Client: The site on bacterial large ribosomal subunit protein bL17 mixes exposed leucines and tyrosines with lysines and acidic residues. How does a binder cover the greasy parts while accommodating the charges?

The target sequence is: MRHRNTKRKLGRKTGPRVSMLRNLVESVILYESIQTTKAKAKEARKIVEKLITIGKKGDLASRRQLMKYLYTDLSVKKILEVLAPKYKNRKGGYTRVTLLGTRKGDGAEIVKLELV

The starting 79-residue minibinder is: QPVMSKATLAFVMRYLIEQVEKLPAGSPELRRALALVDRYLAGDRSYRIAYRLFEVLAEDMDDDARALLKRFFERLRRQ

The predicted pose of the binder on its target:
Amino acid sequence: MRHRNTKRKLGRKTGPRVSMLRNLVESVILYESIQTTKAKAKEARKIVEKLITIGKKGDLASRRQLMKYLYTDLSVKKILEVLAPKYKNRKGGYTRVTLLGTRKGDGAEIVKLELV
Amino acid sequence: QPVMSKATLAFVMRYLIEQVEKLPAGSPELRRALALVDRYLAGDRSYRIAYRLFEVLAEDMDDDARALLKRFFERLRRQ
Repeated sequence: MRHRNTKRKLGRKTGPRVSMLRNLVESVILYESIQTTKAKAKEARKIVEKLITIGKKGDLASRRQLMKYLYTDLSVKKILEVLAPKYKNRKGGYTRVTLLGTRKGDGAEIVKLELV
Repeated sequence: QPVMSKATLAFVMRYLIEQVEKLPAGSPELRRALALVDRYLAGDRSYRIAYRLFEVLAEDMDDDARALLKRFFERLRRQ
């Protein structure tokens, strides 16, 4: 076993919706562009923007706050080392949502959620 | 226009290099990882170097980080 910290995430909620939303947020942070439904993008967008704003503060409390939400140190480091410096002079609006179309099965609007 | 920034690939490679320290001393995995790091430091900044280093490190990596990086590299290949 390589990472004791995985077990120490005992406060992590594992419900299907919570896990899906957190995975989506981590995907936006790492890949910087994803395709998803408009409803999911709206939820993920709010969280991504909040996390980037927290990361811009850069202090220990902010790092702990990021670590409580995010599953991976990879994503925490990406925010602190890449995204926070990139957006240091921007007051919010780090994301953009672009309509791509509708999904055939249920007609859900599909959007691209991406970092600017 | 790249789908993903060069800064993201460089960040991923830096993260993978940090994980090399977790490999057992004297292991074949460590020797392979160090050879890949040497190629990177010599100037090979290709996605392929990062992917091969990820493959060496994957079994020793945190499960959540491994899953996220696996999807990252799968997405790059589809481009």

Consultant: It starts with two helices against the site. Binder helix 1 lies along target D73, L74, K77, K78 and E81, while helix 4 covers target L30, Y31 and Y71 and also reaches L74. All structures here are computed, and each change in binding is a prediction model's judgment of the interface, not a measurement.

Client: What happens with Y15K, D60E, D62N and R71A?

Consultant: Predicted affinity falls sharply, so the starting design remains the current lead. Binder Y15 normally hydrogen-bonds to target D73 and rests on L74, while binder R71 lies against target Y31. The variant has no reliable placement, so I can only infer that losing those side chains matters more than the peripheral changes at 60 and 62.

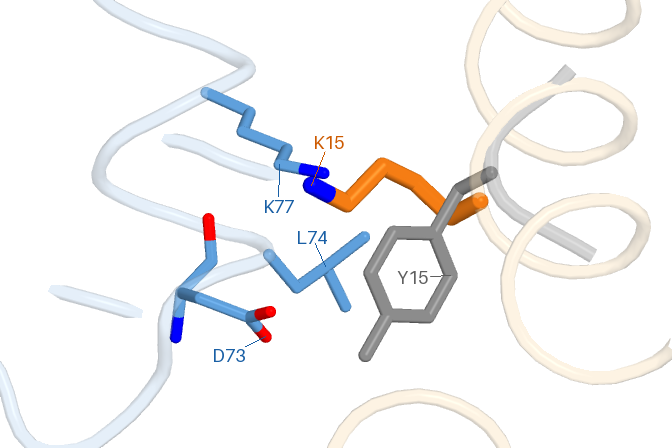
Y15K is overlaid on the earlier pose near target D73, L74 and K77, with the old side chain gray, the new one orange and target residues blue. Each close-up shows one of several predicted models, with close polar atoms joined by dashes; the text counts only contacts that most of the models share.

Client: And R14N with L68F?

Consultant: That ranks far worse, with no dependable binding mode. Asparagine cannot reproduce the salt bridge from binder R14 to target E81. Binder L68 nestles among target E26, L30, Y31 and L74, where a rigid ring may not fit. Either mutation could be responsible.

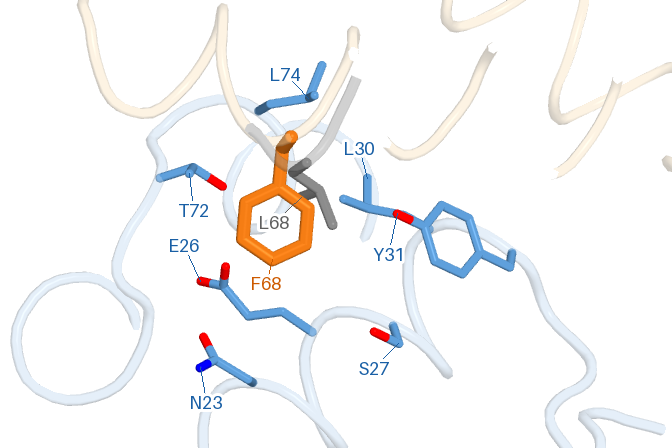
L68F is shown among target E26, L30, Y31 and L74.

Client: How about L9F and D64L?

Consultant: Predicted affinity rises, and this becomes the current lead. On helix 4, position 64 gives up salt bridges to target K9 and R12, keeps its contact with Y71 and adds T72. Binder T8 and L68 slip off target L30, and position 9 has no stable contact either way. Nonpolar packing may suit 64 better than exposed ion pairs, though the two mutations aren't separated.

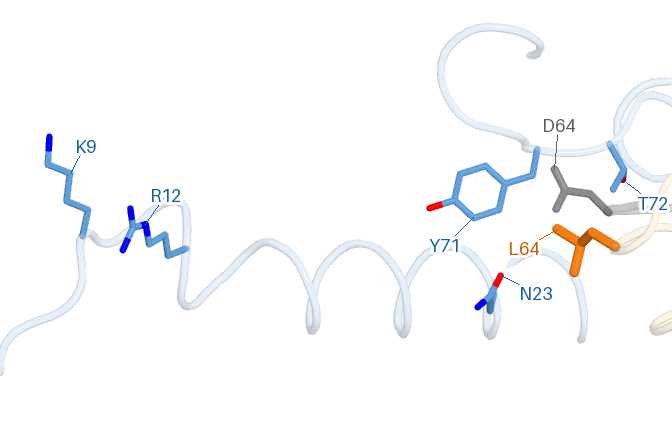
D64L is shown with target K9, R12, Y71 and T72.

Client: From there, what do Y15K, E18I, L64P and A65Y do?

Consultant: The variant ranks far worse and cannot be placed with confidence. It removes the binder's Y15 ring from target L74 and its E18 salt bridge to target K77. Proline could also disturb helix 4, and tyrosine could crowd position 65.

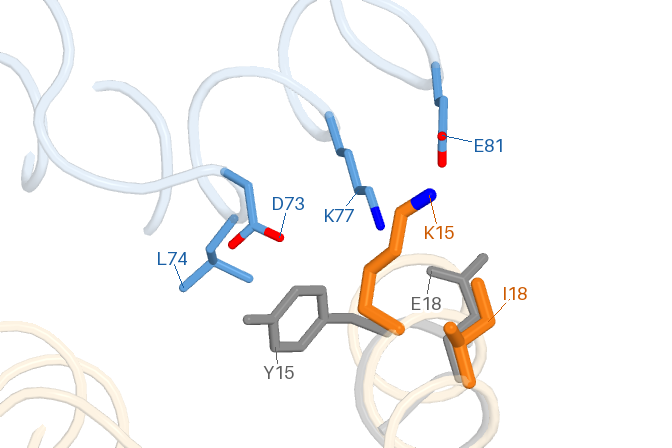
Y15K and E18I are overlaid on the earlier pose beside target D73, L74 and K77.

Client: What about P2G, E18S, A65V and R71E?

Consultant: This ranks better, and all four join the current lead. Binder A65 only grazes target T72 and L74, whereas valine packs against both, plausibly filling a small gap. Binder S18 loses the salt bridge to target K77, but binder Y15 now settles against that lysine and D73. Position 71 still leans on target Y31 despite its reversed charge, and position 2 sheds only faint contacts. No single mutation can take the credit.

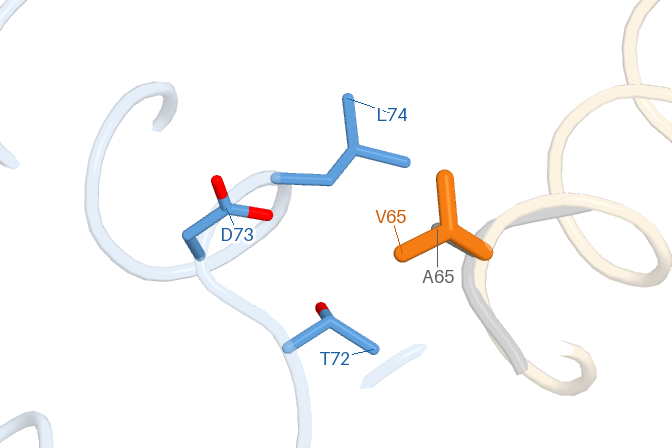
A65V is shown by target T72 and L74, with the old binder overlaid on the new pose.

Client: How do D62K and L68I fare?

Consultant: There is a large fall in predicted affinity. Binder I68 keeps leucine's partners and adds packing on target L30 and Y31, but binder V65 leaves target L74, and position 62 loses its slight touch on target T72. Isoleucine's branching might upset neighboring packing, although the contacts don't readily explain so large a drop.

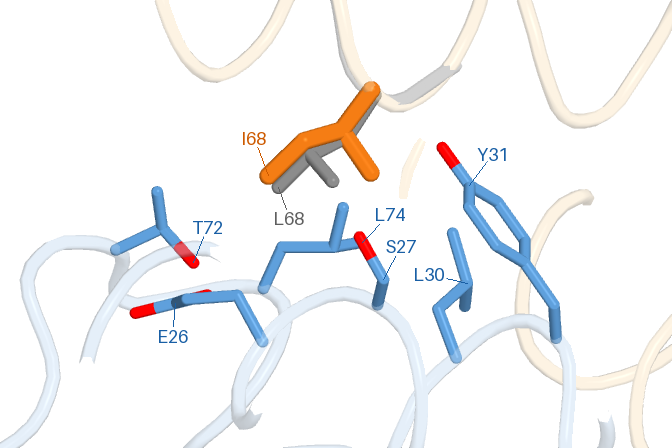
L68I is shown with target E26, L30, Y31 and L74.

Client: Suppose the mutations are M4N, E29N, R66W and R75D.

Consultant: The design ranks far worse, without a trustworthy pose. In the current lead, binder R75 lies on target Y31 and hydrogen-bonds to the S33 backbone, a job that short, acidic aspartate probably cannot do. The contact between binder M4 and target E32 is also at stake. Binder positions 29 and 66 have no lasting contacts to lose.

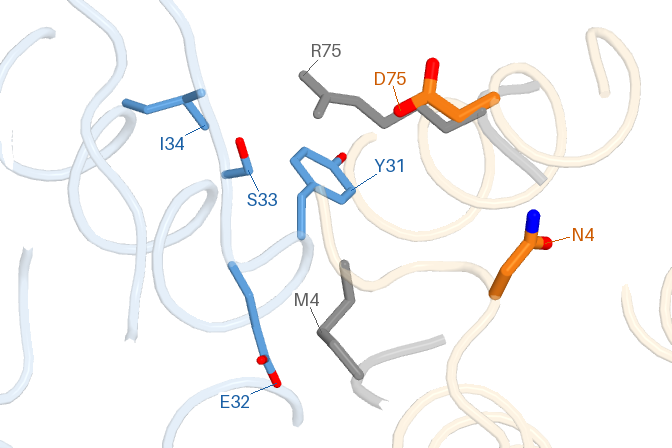
R75D and M4N are overlaid on the earlier pose near target Y31, E32 and S33.

Client: What comes of M4Q and F11Y?

Consultant: Predicted affinity falls. Binder Y11 retains phenylalanine's packing on target L74, K77, K78 and V82, and adds hydrogen bonds to the target backbone. However, binder Y15 loses target K77, and position 4 loses target E32. The new bonds may not repay the cost of accommodating a hydroxyl.

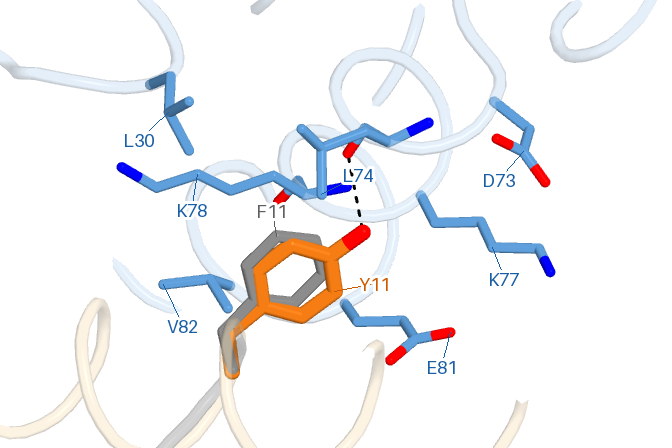
F11Y is shown among target L74, K77, K78 and V82.

Client: And R14H, D62S, V65L and R75M together?

Consultant: They rank far worse. Binder H14 loses the salt bridge to target E81, and binder M75 keeps target Y31 but drops the S33 hydrogen bond. Binder L65 still meets target T72 and L74, while S62 gives up only a marginal contact. The missing polar links are plausible causes, though binder T8 and L68 also lose some packing.

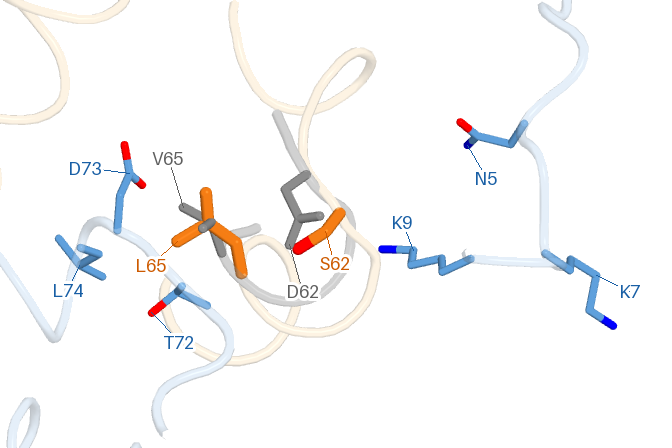
V65L and D62S are shown with target T72, D73 and L74.

Client: What is the result for F11L with R75Y?

Consultant: Predicted affinity falls steeply, and the binder shifts. Its smaller L11 no longer reaches target V82, and its Y75 touches target Y31 without bonding to S33. Binder Y15 also lets go of target D73 and K77. New contacts elsewhere, including binder A7 on target V82, apparently don't compensate.

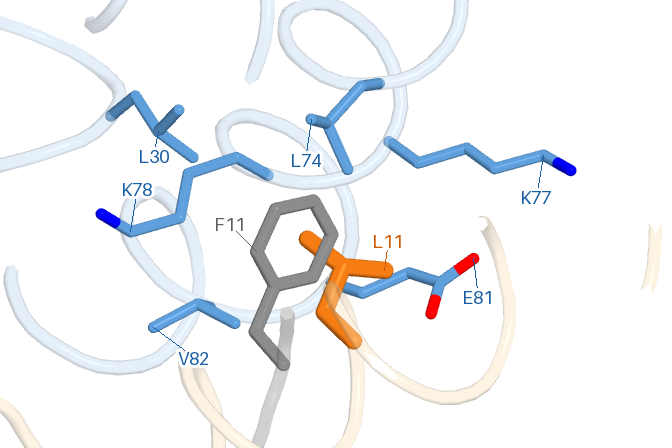
F11L is shown with target L74, K77, K78 and V82.

Client: How about L68M and F72H?

Consultant: That pair ranks far worse. Binder M68 trades target L74 for L30, and binder H72 adds target L30 to its Y31 contact. Over on helix 1, T8 loses its hold on target K78. That loss, or a more polar ring on a greasy surface, may contribute.

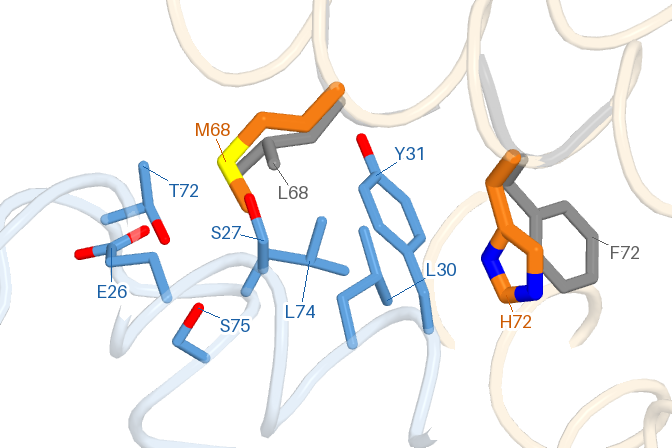
L68M and F72H are shown by target E26, L30, Y31 and L74.

Client: What do S18L and D62N give?

Consultant: The ranking is essentially unchanged, so the current lead stays. Before and after, binder 18 merely brushes target K77, and binder 62 brushes target T72. Such glancing contacts probably contribute little.

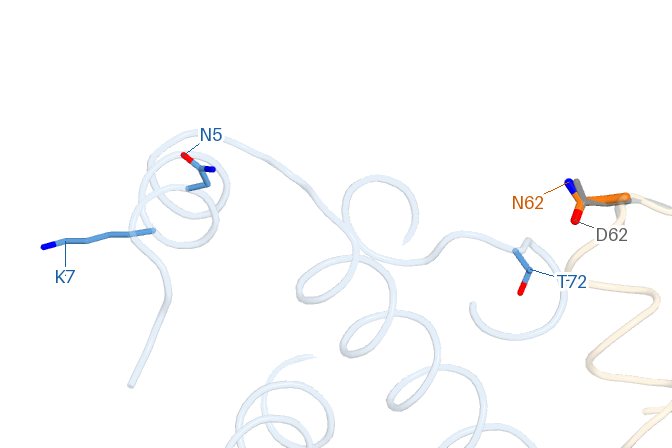
D62N is shown near target N5, K7 and T72.

Client: And E59P with D62S?

Consultant: Predicted affinity holds about level, and neither is kept. Position 59, in binder helix 3, has no steady partner, while loop residue 62 drifts from target T72. Binder V65 also loses target L74, which suggests that this loss alone doesn't explain the D62K and L68I result.

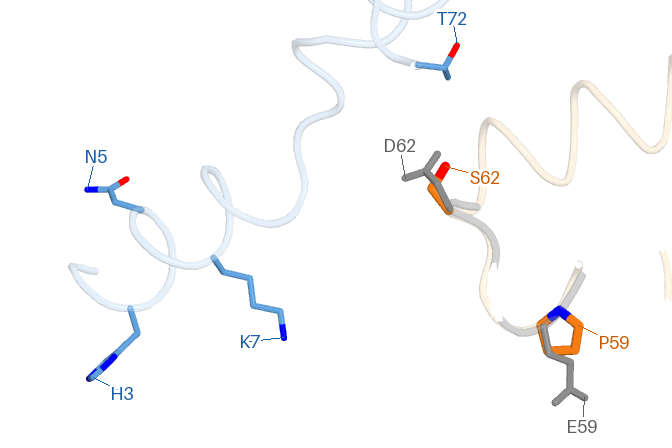
D62S and E59P are shown with target H3, N5, K7 and T72.

Client: Where do M4Q and R66Y land?

Consultant: They rank about the same as the current lead, which stays. Binder 4 loosens its contact with target E32, and 66 remains off the interface. Since M4Q is tolerated here, F11Y looks the likelier cause of the earlier fall.

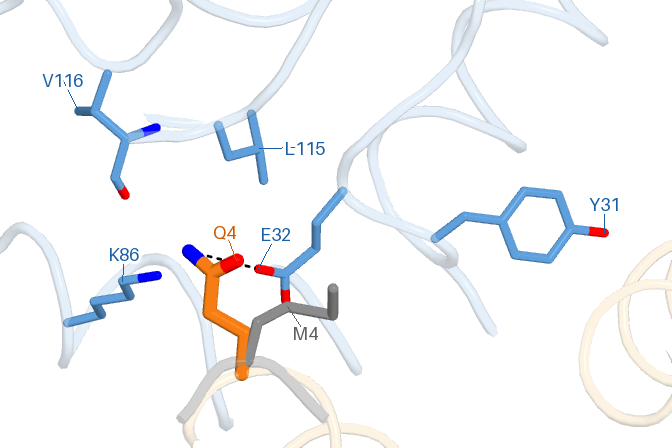
M4Q is shown near target Y31 and E32.

Client: What about M4I and L41R?

Consultant: Predicted affinity rises, so both enter the current lead. The contacts don't explain why: loop position 4 loses its packing on target E32, and position 41 in helix 2 has no consistent target contact as either residue.

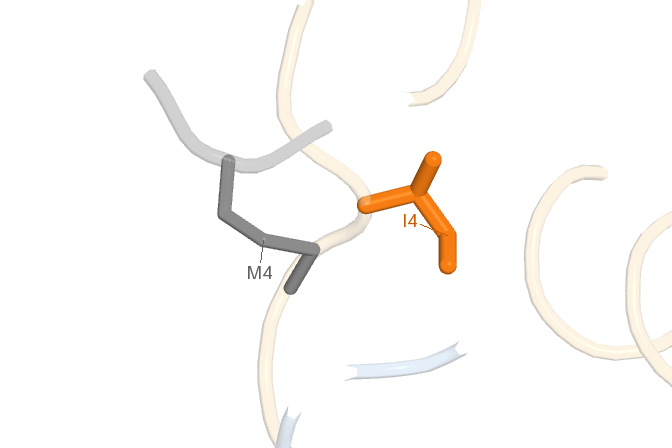
M4I is shown with the old binder overlaid on the new pose and no target residue close enough to draw.

Client: How does a variant with T8I and A67H do?

Consultant: It ranks far worse. Binder T8 hydrogen-bonds to target E32 and K78, whereas isoleucine, lacking a hydroxyl, only rests against E32. Binder 67 loses just a faint touch on target Y31, so the threonine is the more likely loss.

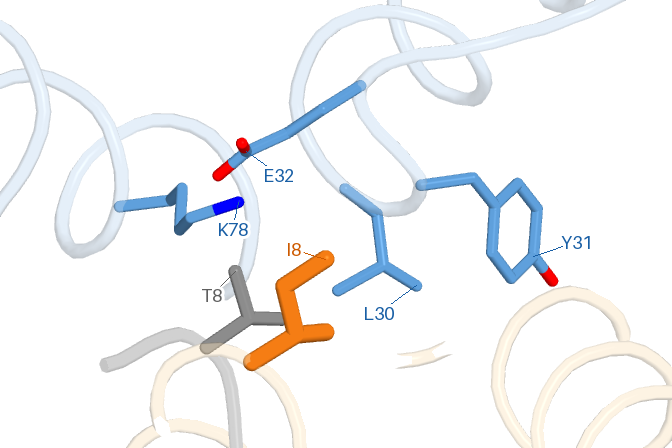
T8I is shown with target L30, Y31, E32 and K78.

Client: And Y15E, L64I, L69I and R75L?

Consultant: Predicted affinity falls a long way. Binder E15 gains a salt bridge to target K77, but loses the D73 hydrogen bond and sits near E81, a like charge. Binder L75 loses the bond to target S33. Both isoleucines keep their predecessors' partners, yet binder V65 and L68 come off target L74. Repulsion, missing bonds and looser packing could all contribute.

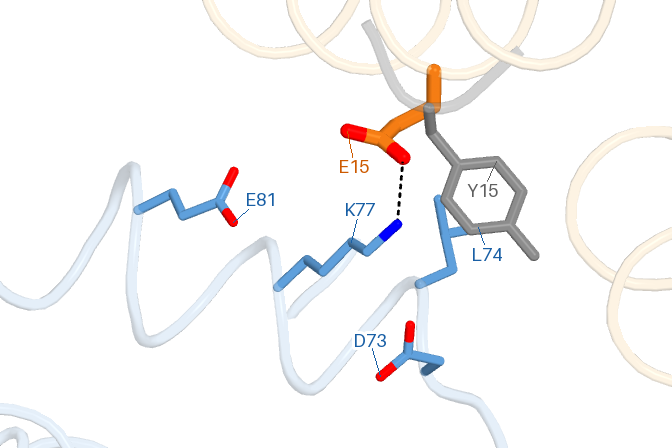
Y15E is shown among target D73, L74, K77 and E81.

Client: What happens with A7V and T8V?

Consultant: The variant ranks far worse, and its placement is uncertain. Valine resembles binder T8 in shape but lacks the hydroxyl for bonding to target E32 and K78, echoing T8I. Extra bulk at binder 7, beside target V82, could also interfere.

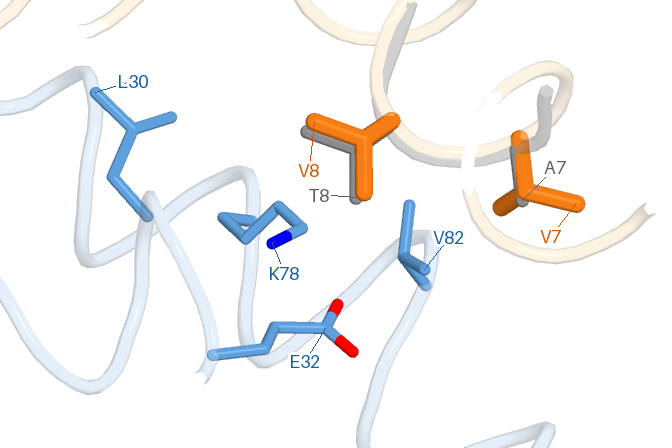
T8V and A7V are overlaid on the earlier pose near target E32, K78 and V82.

Client: Which design is best overall?

Consultant: The one carrying P2G, M4I, L9F, E18S, L41R, D64L, A65V and R71E. It ranks far better than the start, with a confidently predicted interface.

Its sequence is: QGVISKATFAFVMRYLISQVEKLPAGSPELRRALALVDRYRAGDRSYRIAYRLFEVLAEDMDDLVRALLKEFFERLRRQ

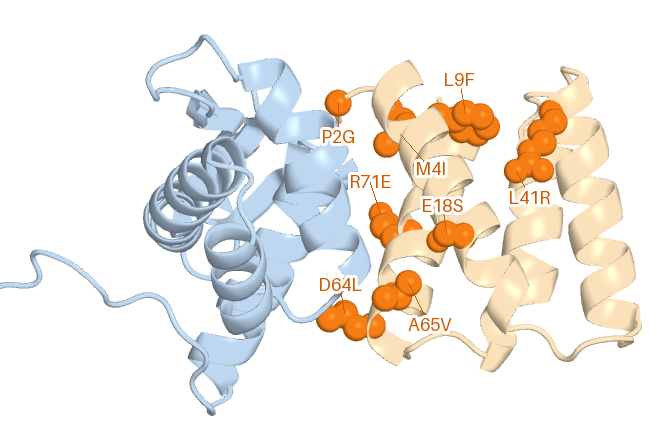
The final complex shows the target in pale blue, the binder in pale orange and side chains that differ from the start as orange spheres.

Client: So what does this target want from a binder?

Consultant: The predictions favor packing around target L74 and Y31, bordered by specific polar links, though grouped mutations leave individual roles inferred. On binder helix 1, that means threonine at 8 for target E32 and K78, phenylalanine at 11 between target L74 and V82, arginine at 14 for target E81, and tyrosine at 15 for target D73, L74 and K77.

On helix 4, they favor leucine at 64 and valine at 65 near target T72, with leucines at 68 and 69 against target L74. Binder E71, F72 and R75 cover target Y31, and the arginine also reaches the target's S33 backbone.

They argue against removing the hydroxyl at binder 8, replacing arginine at 14 or 75, putting a charge at 15, or reshaping 11 or 68, even conservatively. Binder positions 4, 18 and 62 appear more forgiving.